Biochemist: The target is a four-helix bundle copper-binding protein from Algoriphagus: MNDIIQLKSNLIDSCAKAMEDCMKCAESCQKILGMESCVKVCGRCIDACKDCIYAFETGAENRGELLVRCKEACEACVEVCGSQQHDHCQKCAESCRICLEECENMML

The starting binder is a nanobody: QVQLQESGGGLVQAGGSLRLSCAVSGITLDSYILYWYRQAPGKQRELVAIIIFGIITIYADSAKGRFTISRDNTKNTVYLQMDNLKPEDTAVYYCNARRNGQQYWGQGTQVTVSS

Predicted structure:
């Protein structure tokens, strides 16, 4: 059984890592024709993780809703970026998969 | 080891500006989530701003449009630029650095905004 403090800590850390890798991925994908879907899902993931960090750091009443949005954004990133062979897409997908797992852990 | 030291607080008239500094040693800012918090007398500590890995900024509603968090990697320092200050901004301001569940706090710097 995980400590609630540790679960929150893991969620925040994984959201931050997902944001970092999504930013790098989106920046690289903007320079490549045909990668607009990756740019879109990375942007969505950055925004959702940002809101999730804020919500859990402040104890916002809607943090459950924002957690679901974050989970869904990470799922989309795993699917879209995970299907691409570029290193930055694979790294982004991996970070989002970890973040997705931490979102699920928090929902348990 | 890791140390955070705030400076730049003081007394300022309403409508004025201050820039707080958080000098950091023992870590590189690129790997940490940096926070500014504040605590007014008799109130709970509240979040003001976050900068994630030196790039992504998040602001509390009370700070949006008036405060700007930034960093200078050559000085290993995080800043909080506070503009259009109000008496309600009077508080002790703290910086905090976090990575992998590990947190480090500064000792705080007093900001007093007079009407």
């Amino acid at each position: 059984m995980n400590d609630i403090i540790q679960l929150k800590s893991n969620l925040i850390d994984s959201c931050a890592k997902a944001m970092e890798d999504c930013m790098k991925c989106a920046e690289s994908c903007q320079k490549i024709l045909g990668m607009e879907s990756c740019v879109k899902v990375c942007g969505r993931c950055i925004d959702a993780c940002k809101d999730c960090i804020y919500a859990f750091e402040t104890g916002a009443e809607n943090r459950g809703e924002l957690l679901v949005r974050c989970k869904e954004a990470c799922e989309a990133c795993v699917e879209v970026c995970g299907s691409q062979q570029h290193d930055h897409c694979q790294k982004c997908a991996e970070s989002c998969r970890i973040c997705l797992e931490e979102c699920e852990n928090m929902m348990l | 080891q890791v140390q955070l030291q705030e400076s730049g607080g003081g007394l300022v008239q309403a409508g004025g500006s201050l820039r707080l500094s958080c000098a950091v040693s023992g870590i590189t800012l690129d790997s940490y989530i940096l926070y500014w918090y504040r605590q007014a007398p008799g109130k709970q500590r509240e979040l003001v701003a976050i900068i994630i890995f030196g790039i992504i900024t998040i602001y509390a509603d009370s700070a949006k449009g008036r405060f700007t968090i930034s960093r200078d990697n050559t000085k290993n320092t995080v800043y909080l630029q506070m503009d259009n200050l109000k008496p309600e901004d009077t508080a002790v301001y703290y910086c905090n650095a976090r990575r992998n569940g590990q947190q480090y706090w500064g000792q705080g710097t007093q900001v007093t905004v007079s009407s």

How does it sit?

Structural biologist: Every structure and outcome here is computed, and none is measured in an assay. Numbering is sequential along each chain, not by an antibody scheme.

The nanobody lies across a helical face. Its CDR2 residues I52, F53, I55, I56 and I58 cover target A16, M19, E20, M23, K50 and Y54, and framework L47 also meets that tyrosine. In CDR1, I33 touches target A16 and Y35 hydrogen-bonds to target E57. CDR3 makes polar contacts with target S9 and D13.

Biochemist: Is the binder substitution G101V a gain or a loss for binding?

Structural biologist: A large predicted gain. Glycine's backbone hydrogen bond to target D13 gives way to valine packing against target I5 and Q6, which probably buries nonpolar surface that glycine cannot cover. Other contacts shift too, with binder I58 reaching target I53 and binder I52 leaving target M19. This candidate becomes the reference, the best design so far, on which the next is built.

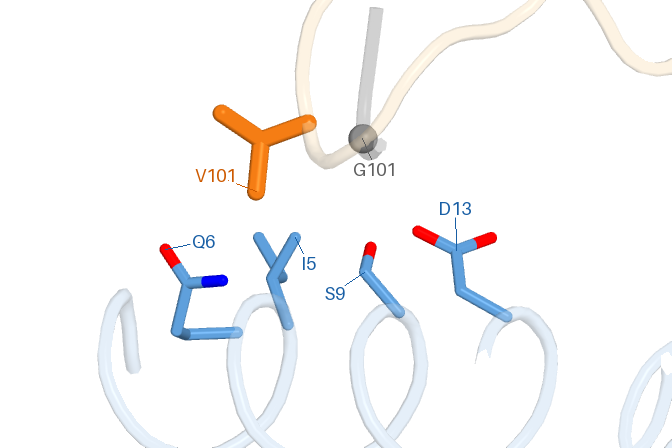
G101V near target I5, Q6, S9 and D13, with the old side chain gray, the new one orange and target residues blue. Only one of the repeated predictions is pictured each time, with dashes for its possible hydrogen bonds; the text counts only contacts that most of the models share.

Biochemist: Does V101N improve binding, or is it a liability?

Structural biologist: It is a predicted liability. Asparagine hydrogen-bonds to target Q6 but gives up the packing against I5 and Q6. That patch seems to prefer a nonpolar partner, so valine stays.

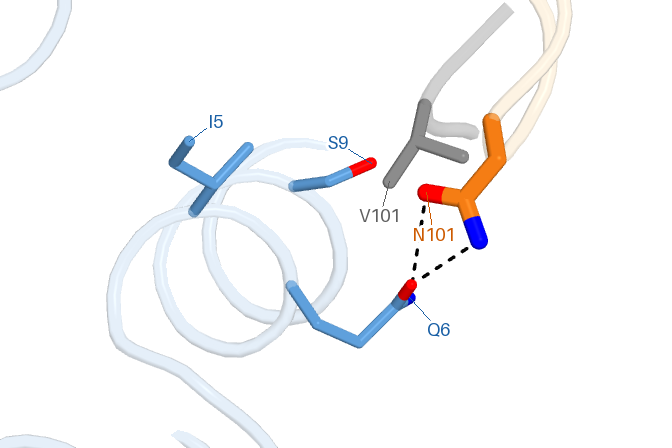
V101N beside target I5, Q6 and S9.

Biochemist: True or false: relative to the reference, I55G would favor binding.

Structural biologist: True, as modelled. In the reference this CDR2 isoleucine only grazes target E20. Glycine makes no lasting contact, but binder I52 regains target M19, perhaps because a more flexible loop settles better. G55 is carried forward.

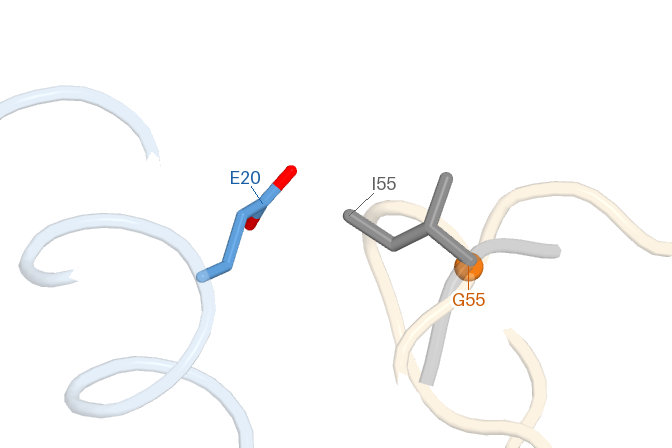
I55G near target E20.

Biochemist: Would R98K bind better or worse than the reference?

Structural biologist: About the same, by prediction. This CDR3 position trades a salt bridge with target D13 for one with target E57, and binder I33 recovers its contact with target A16. The exchange looks even, and the reference keeps arginine.

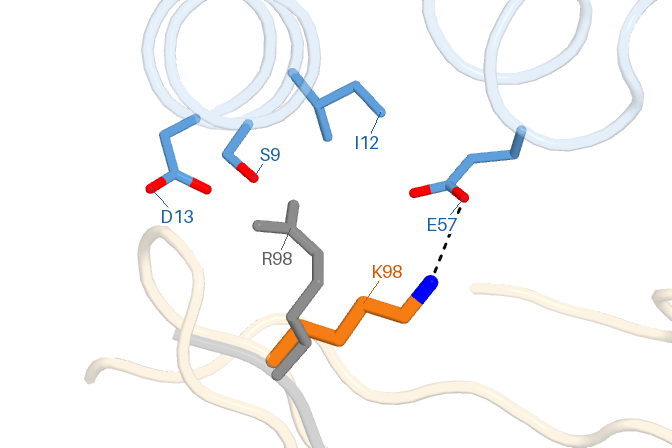
R98K among target S9, I12, D13 and E57.

Biochemist: What is the expected outcome of I52Y?

Structural biologist: Likely much impaired. Isoleucine rests against target A16 and M19, whereas tyrosine reaches target I12, A16 and I53 and hydrogen-bonds to E57. Despite some other gains, binder F53 loses target A16 and E20, and binder T57 loses its backbone bond to target K50. The bulky ring appears to displace its CDR2 neighbors.

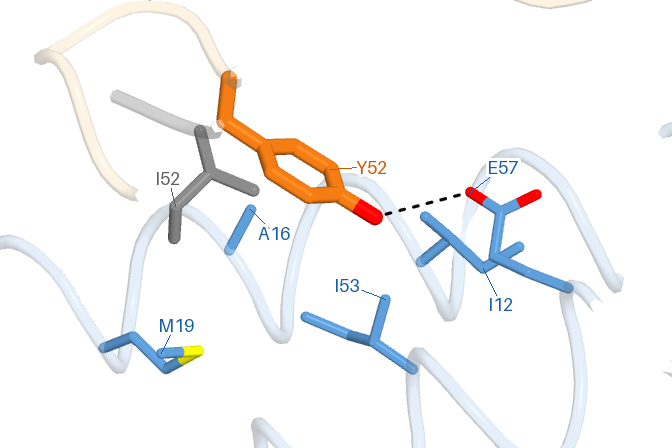
I52Y with target I12, A16, M19, I53 and E57.

Biochemist: Are I52D, R98K and N100G together a gain or a loss?

Structural biologist: A computed gain, and all three join the reference. Binder D52 lies against target M19 and E20, while the backbones of binder G54, G55 and I56 gain hydrogen bonds to that glutamate. These may outweigh the repulsion between the neighboring acids. Binder K98 switches the salt bridge from target D13 to E57. Binder G100 keeps a backbone bond to target D13, dropping asparagine's bonds to Q6 and S9. No single substitution can take the credit, and R98K alone is neutral.

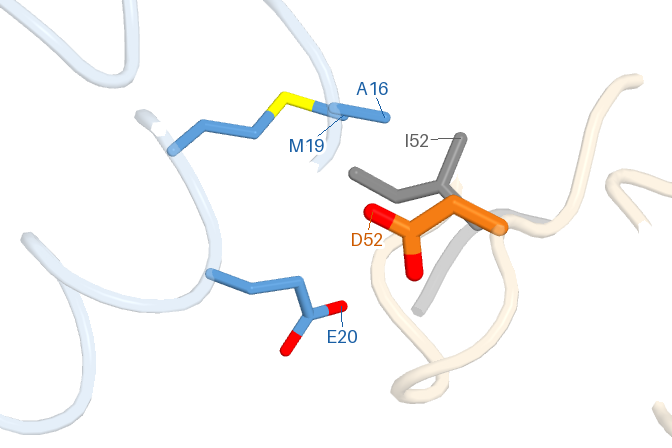
I52D beside target A16, M19 and E20.

Biochemist: Does K98H help binding, or is it a liability?

Structural biologist: It is a serious liability in the prediction. The salt bridge to target E57 disappears, and histidine finds no stable partner. Shorter and mostly uncharged, it presumably cannot pair with an acid as lysine and arginine do here.

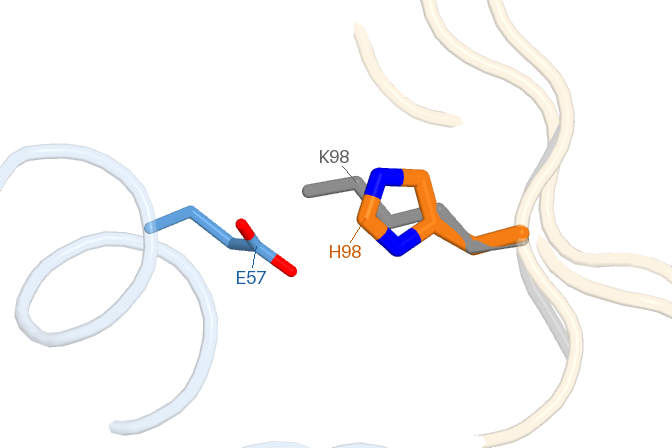
K98H near target E57.

Biochemist: True or false: F53L would favor binding.

Structural biologist: False; it is predicted to disfavor binding strongly. The CDR2 phenylalanine spreads over target A16, K17 and E20. Leucine holds none of them steadily, and binder G55 loses its bond to target E20. Hydrophobicity alone seems insufficient without the ring's broad face.

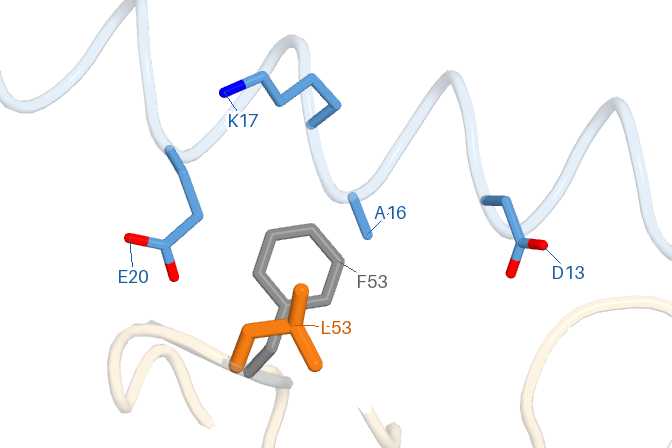
F53L with target D13, A16, K17 and E20.

Biochemist: Would G100E bind better or worse than the reference?

Structural biologist: Neither; computed binding is about the same. Both residues bond to target D13 through the backbone, which may explain why the added side chain matters little. Glycine stays.

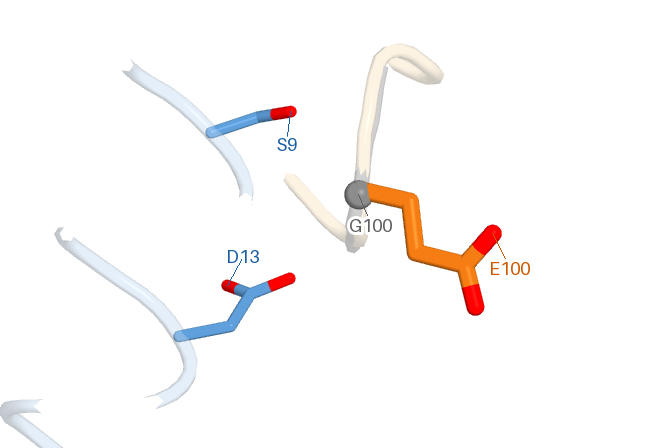
G100E near target S9 and D13.

Biochemist: What outcome is expected for G54N?

Structural biologist: Likely far weaker binding. Asparagine touches and hydrogen-bonds to target E20, but glycine's backbone bond goes, and binder D52 comes away from target M19 and E20. Glycine allows backbone angles that most residues resist, and this turn may depend on that freedom.

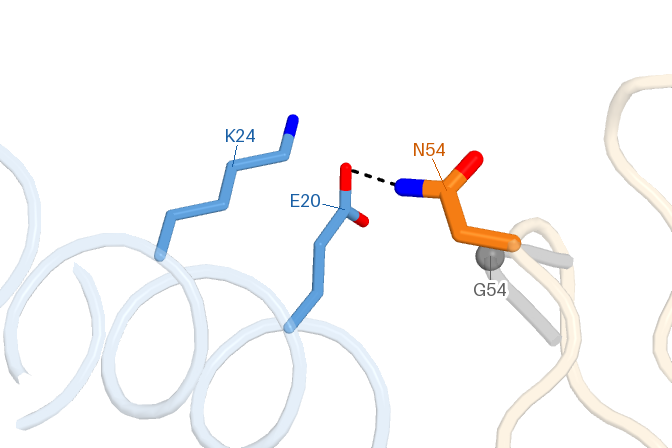
G54N beside target E20 and K24.

Biochemist: Is the candidate with Y35F, Y59N and V101I a gain or a loss?

Structural biologist: A predicted loss. Binder F35 still rests against target E57 but lacks the hydroxyl that bonds to it, although binder Y37 gains a bond there. Binder position 59 skims target Y54 either way, and binder I101 meets target I5 and Q6 as valine does. The missing hydroxyl is a plausible cause, but it is not isolated.

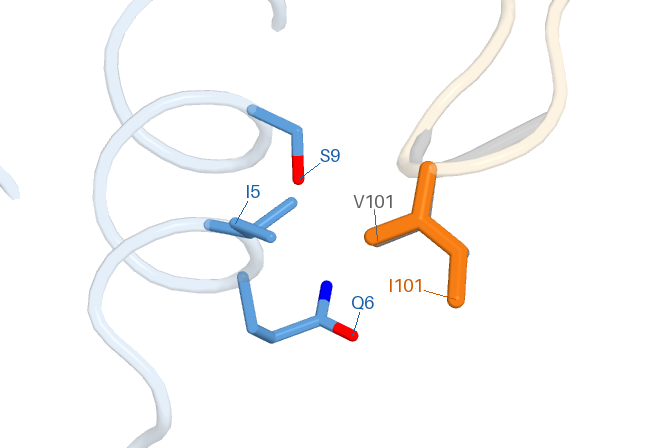
V101I with target I5, Q6 and S9.

Biochemist: Do Y35M, F53R and V101S improve binding, or are they a liability?

Structural biologist: A severe modelled liability, with no reliable placement of the binder from which to read new contacts. Together they remove the hydroxyl serving target E57, the ring over target A16, K17 and E20, and the valine against target I5. Any of those losses could contribute.

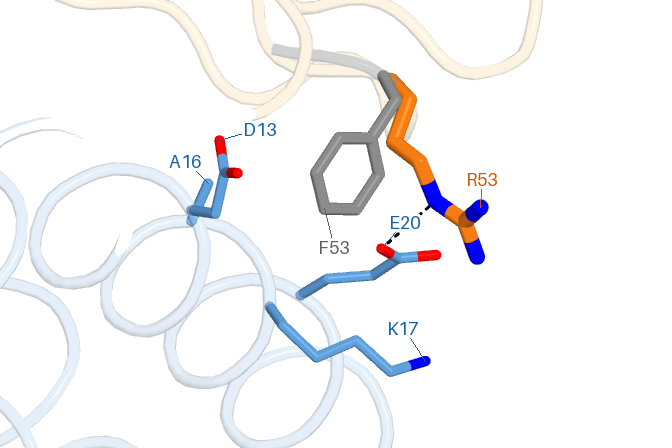
F53R near target D13, A16, K17 and E20.

Biochemist: True or false: I50P, D52E and G54S would favor binding.

Structural biologist: False; predicted binding falls sharply. Binder P50 loses a glancing touch on target I53 and E57, and binder E52 no longer holds target M19 and E20. Binder S54 bonds to target E20, but the loop's backbone bonds to it vanish. CDR2 is probably reshaped, whether by rigid proline, the longer acid or the loss of glycine.

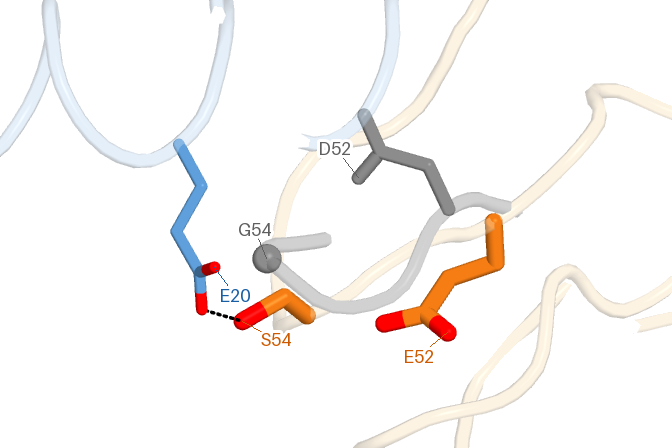
D52E and G54S near target E20, with the old binder laid onto the new pose.

Biochemist: Would I50G, K98E and G100S bind better or worse than the reference?

Structural biologist: Far worse, by computation, and the pose is too uncertain to interpret. The charge reversal at binder position 98 would plausibly turn attraction to target E57 into repulsion, though its effect cannot be separated from the other substitutions.

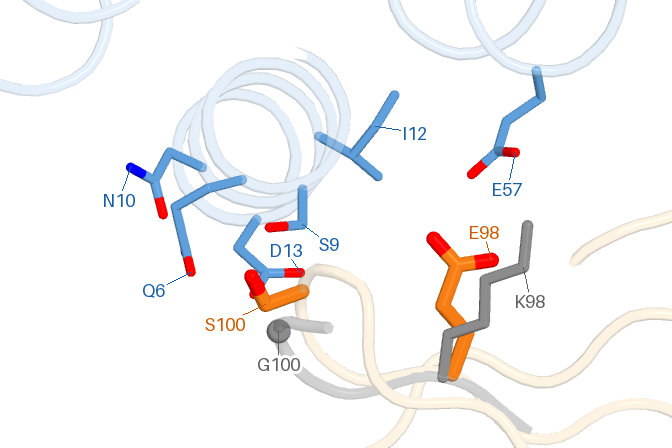
G100S and K98E laid onto the earlier design's pose, near target S9, I12, D13 and E57.

Biochemist: Give the expected outcome of I33Y, Y35V and I50V.

Structural biologist: Likely greatly impaired, without a trustworthy pose. In the reference, binder I33 and I50 only brush the target, while Y35 bonds to target E57. Valine's side chain cannot make that bond, and tyrosine at 33 might crowd the helix, but both explanations are conjecture.

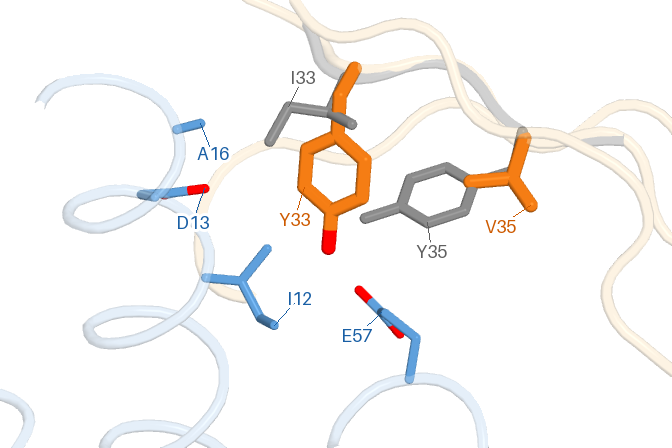
I33Y and Y35V laid onto the earlier design's pose, near target I12, D13, A16 and E57.

Biochemist: Is I58V a gain or a loss?

Structural biologist: A large predicted loss. This CDR2 isoleucine nestles against target K50, I53 and Y54, and valine is just one carbon smaller. A close fit may matter, but the candidate has no dependable pose, so contacts cannot explain the size of the drop.

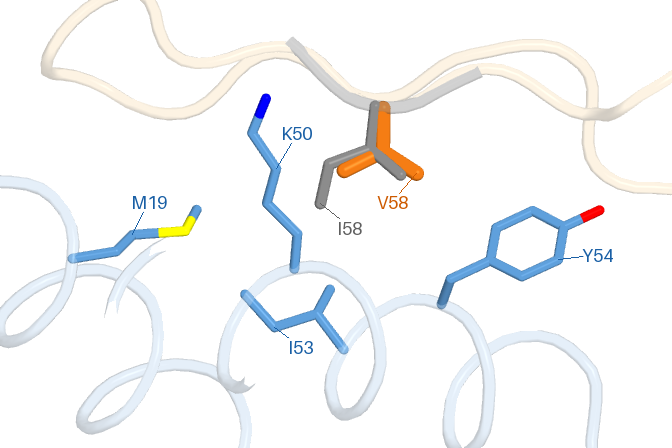
I58V laid onto the earlier design's pose, near target M19, K50, I53 and Y54.

Biochemist: Do Y35F, G54N and Y59L help binding or hinder it?

Structural biologist: They are predicted to hinder it badly, and the binder's position is unresolved. Binder Y35 and G54 otherwise bond to target E57 and E20, respectively, while binder Y59 hardly meets target Y54. G54N is very damaging alone, so it may suffice to explain this.

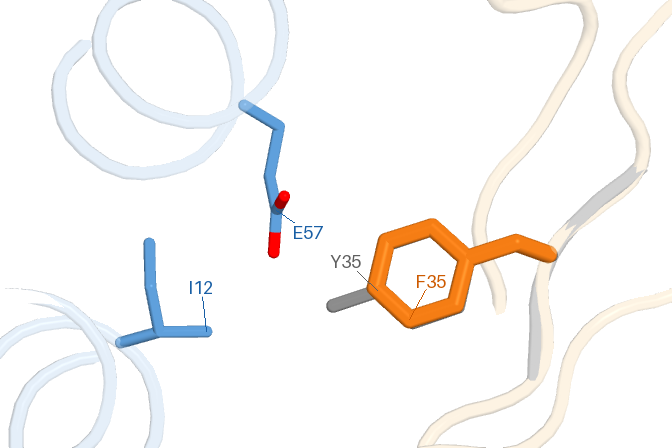
Y35F laid onto the earlier design's pose, near target I12 and E57.

Biochemist: Which design is best overall?

Structural biologist: The one carrying I52D, I55G, R98K, N100G and G101V. Its interface is confidently modelled, and it is predicted to bind far better than the starting nanobody.

Its sequence is: QVQLQESGGGLVQAGGSLRLSCAVSGITLDSYILYWYRQAPGKQRELVAIIDFGGITIYADSAKGRFTISRDNTKNTVYLQMDNLKPEDTAVYYCNAKRGVQQYWGQGTQVTVSS

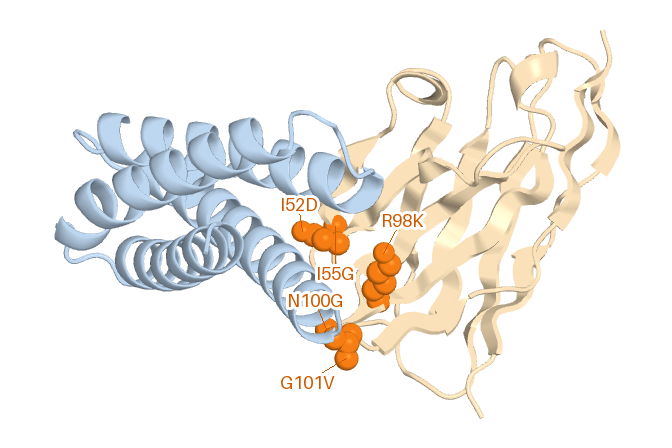
The whole final complex, with the target pale blue, the binder pale orange and side chains that differ from the start as orange spheres.

Biochemist: What does this target want from a binder?

Structural biologist: The predictions favor well-fitted nonpolar side chains: valine at binder 101 against target I5 and Q6, phenylalanine at binder 53 over target A16, K17 and E20, and isoleucine at binder 58 against target K50, I53 and Y54.

They also favor partners for the target's acids. Target E20 takes backbone hydrogen bonds from binder G54, G55 and I56, with aspartate accommodated at binder 52. Target E57 takes the hydroxyl of binder Y35 and the positive charge of binder K98. Target D13 meets the backbone of binder 100, where glycine and glutamate serve about equally.

On the binder, they argue against a bulky ring at 52, smaller side chains at 53 or 58, replacing glycine at 54, losing the positive charge at 98 and placing a polar residue at 101. Replacing Y35 also looks risky, though that evidence comes only from combined substitutions.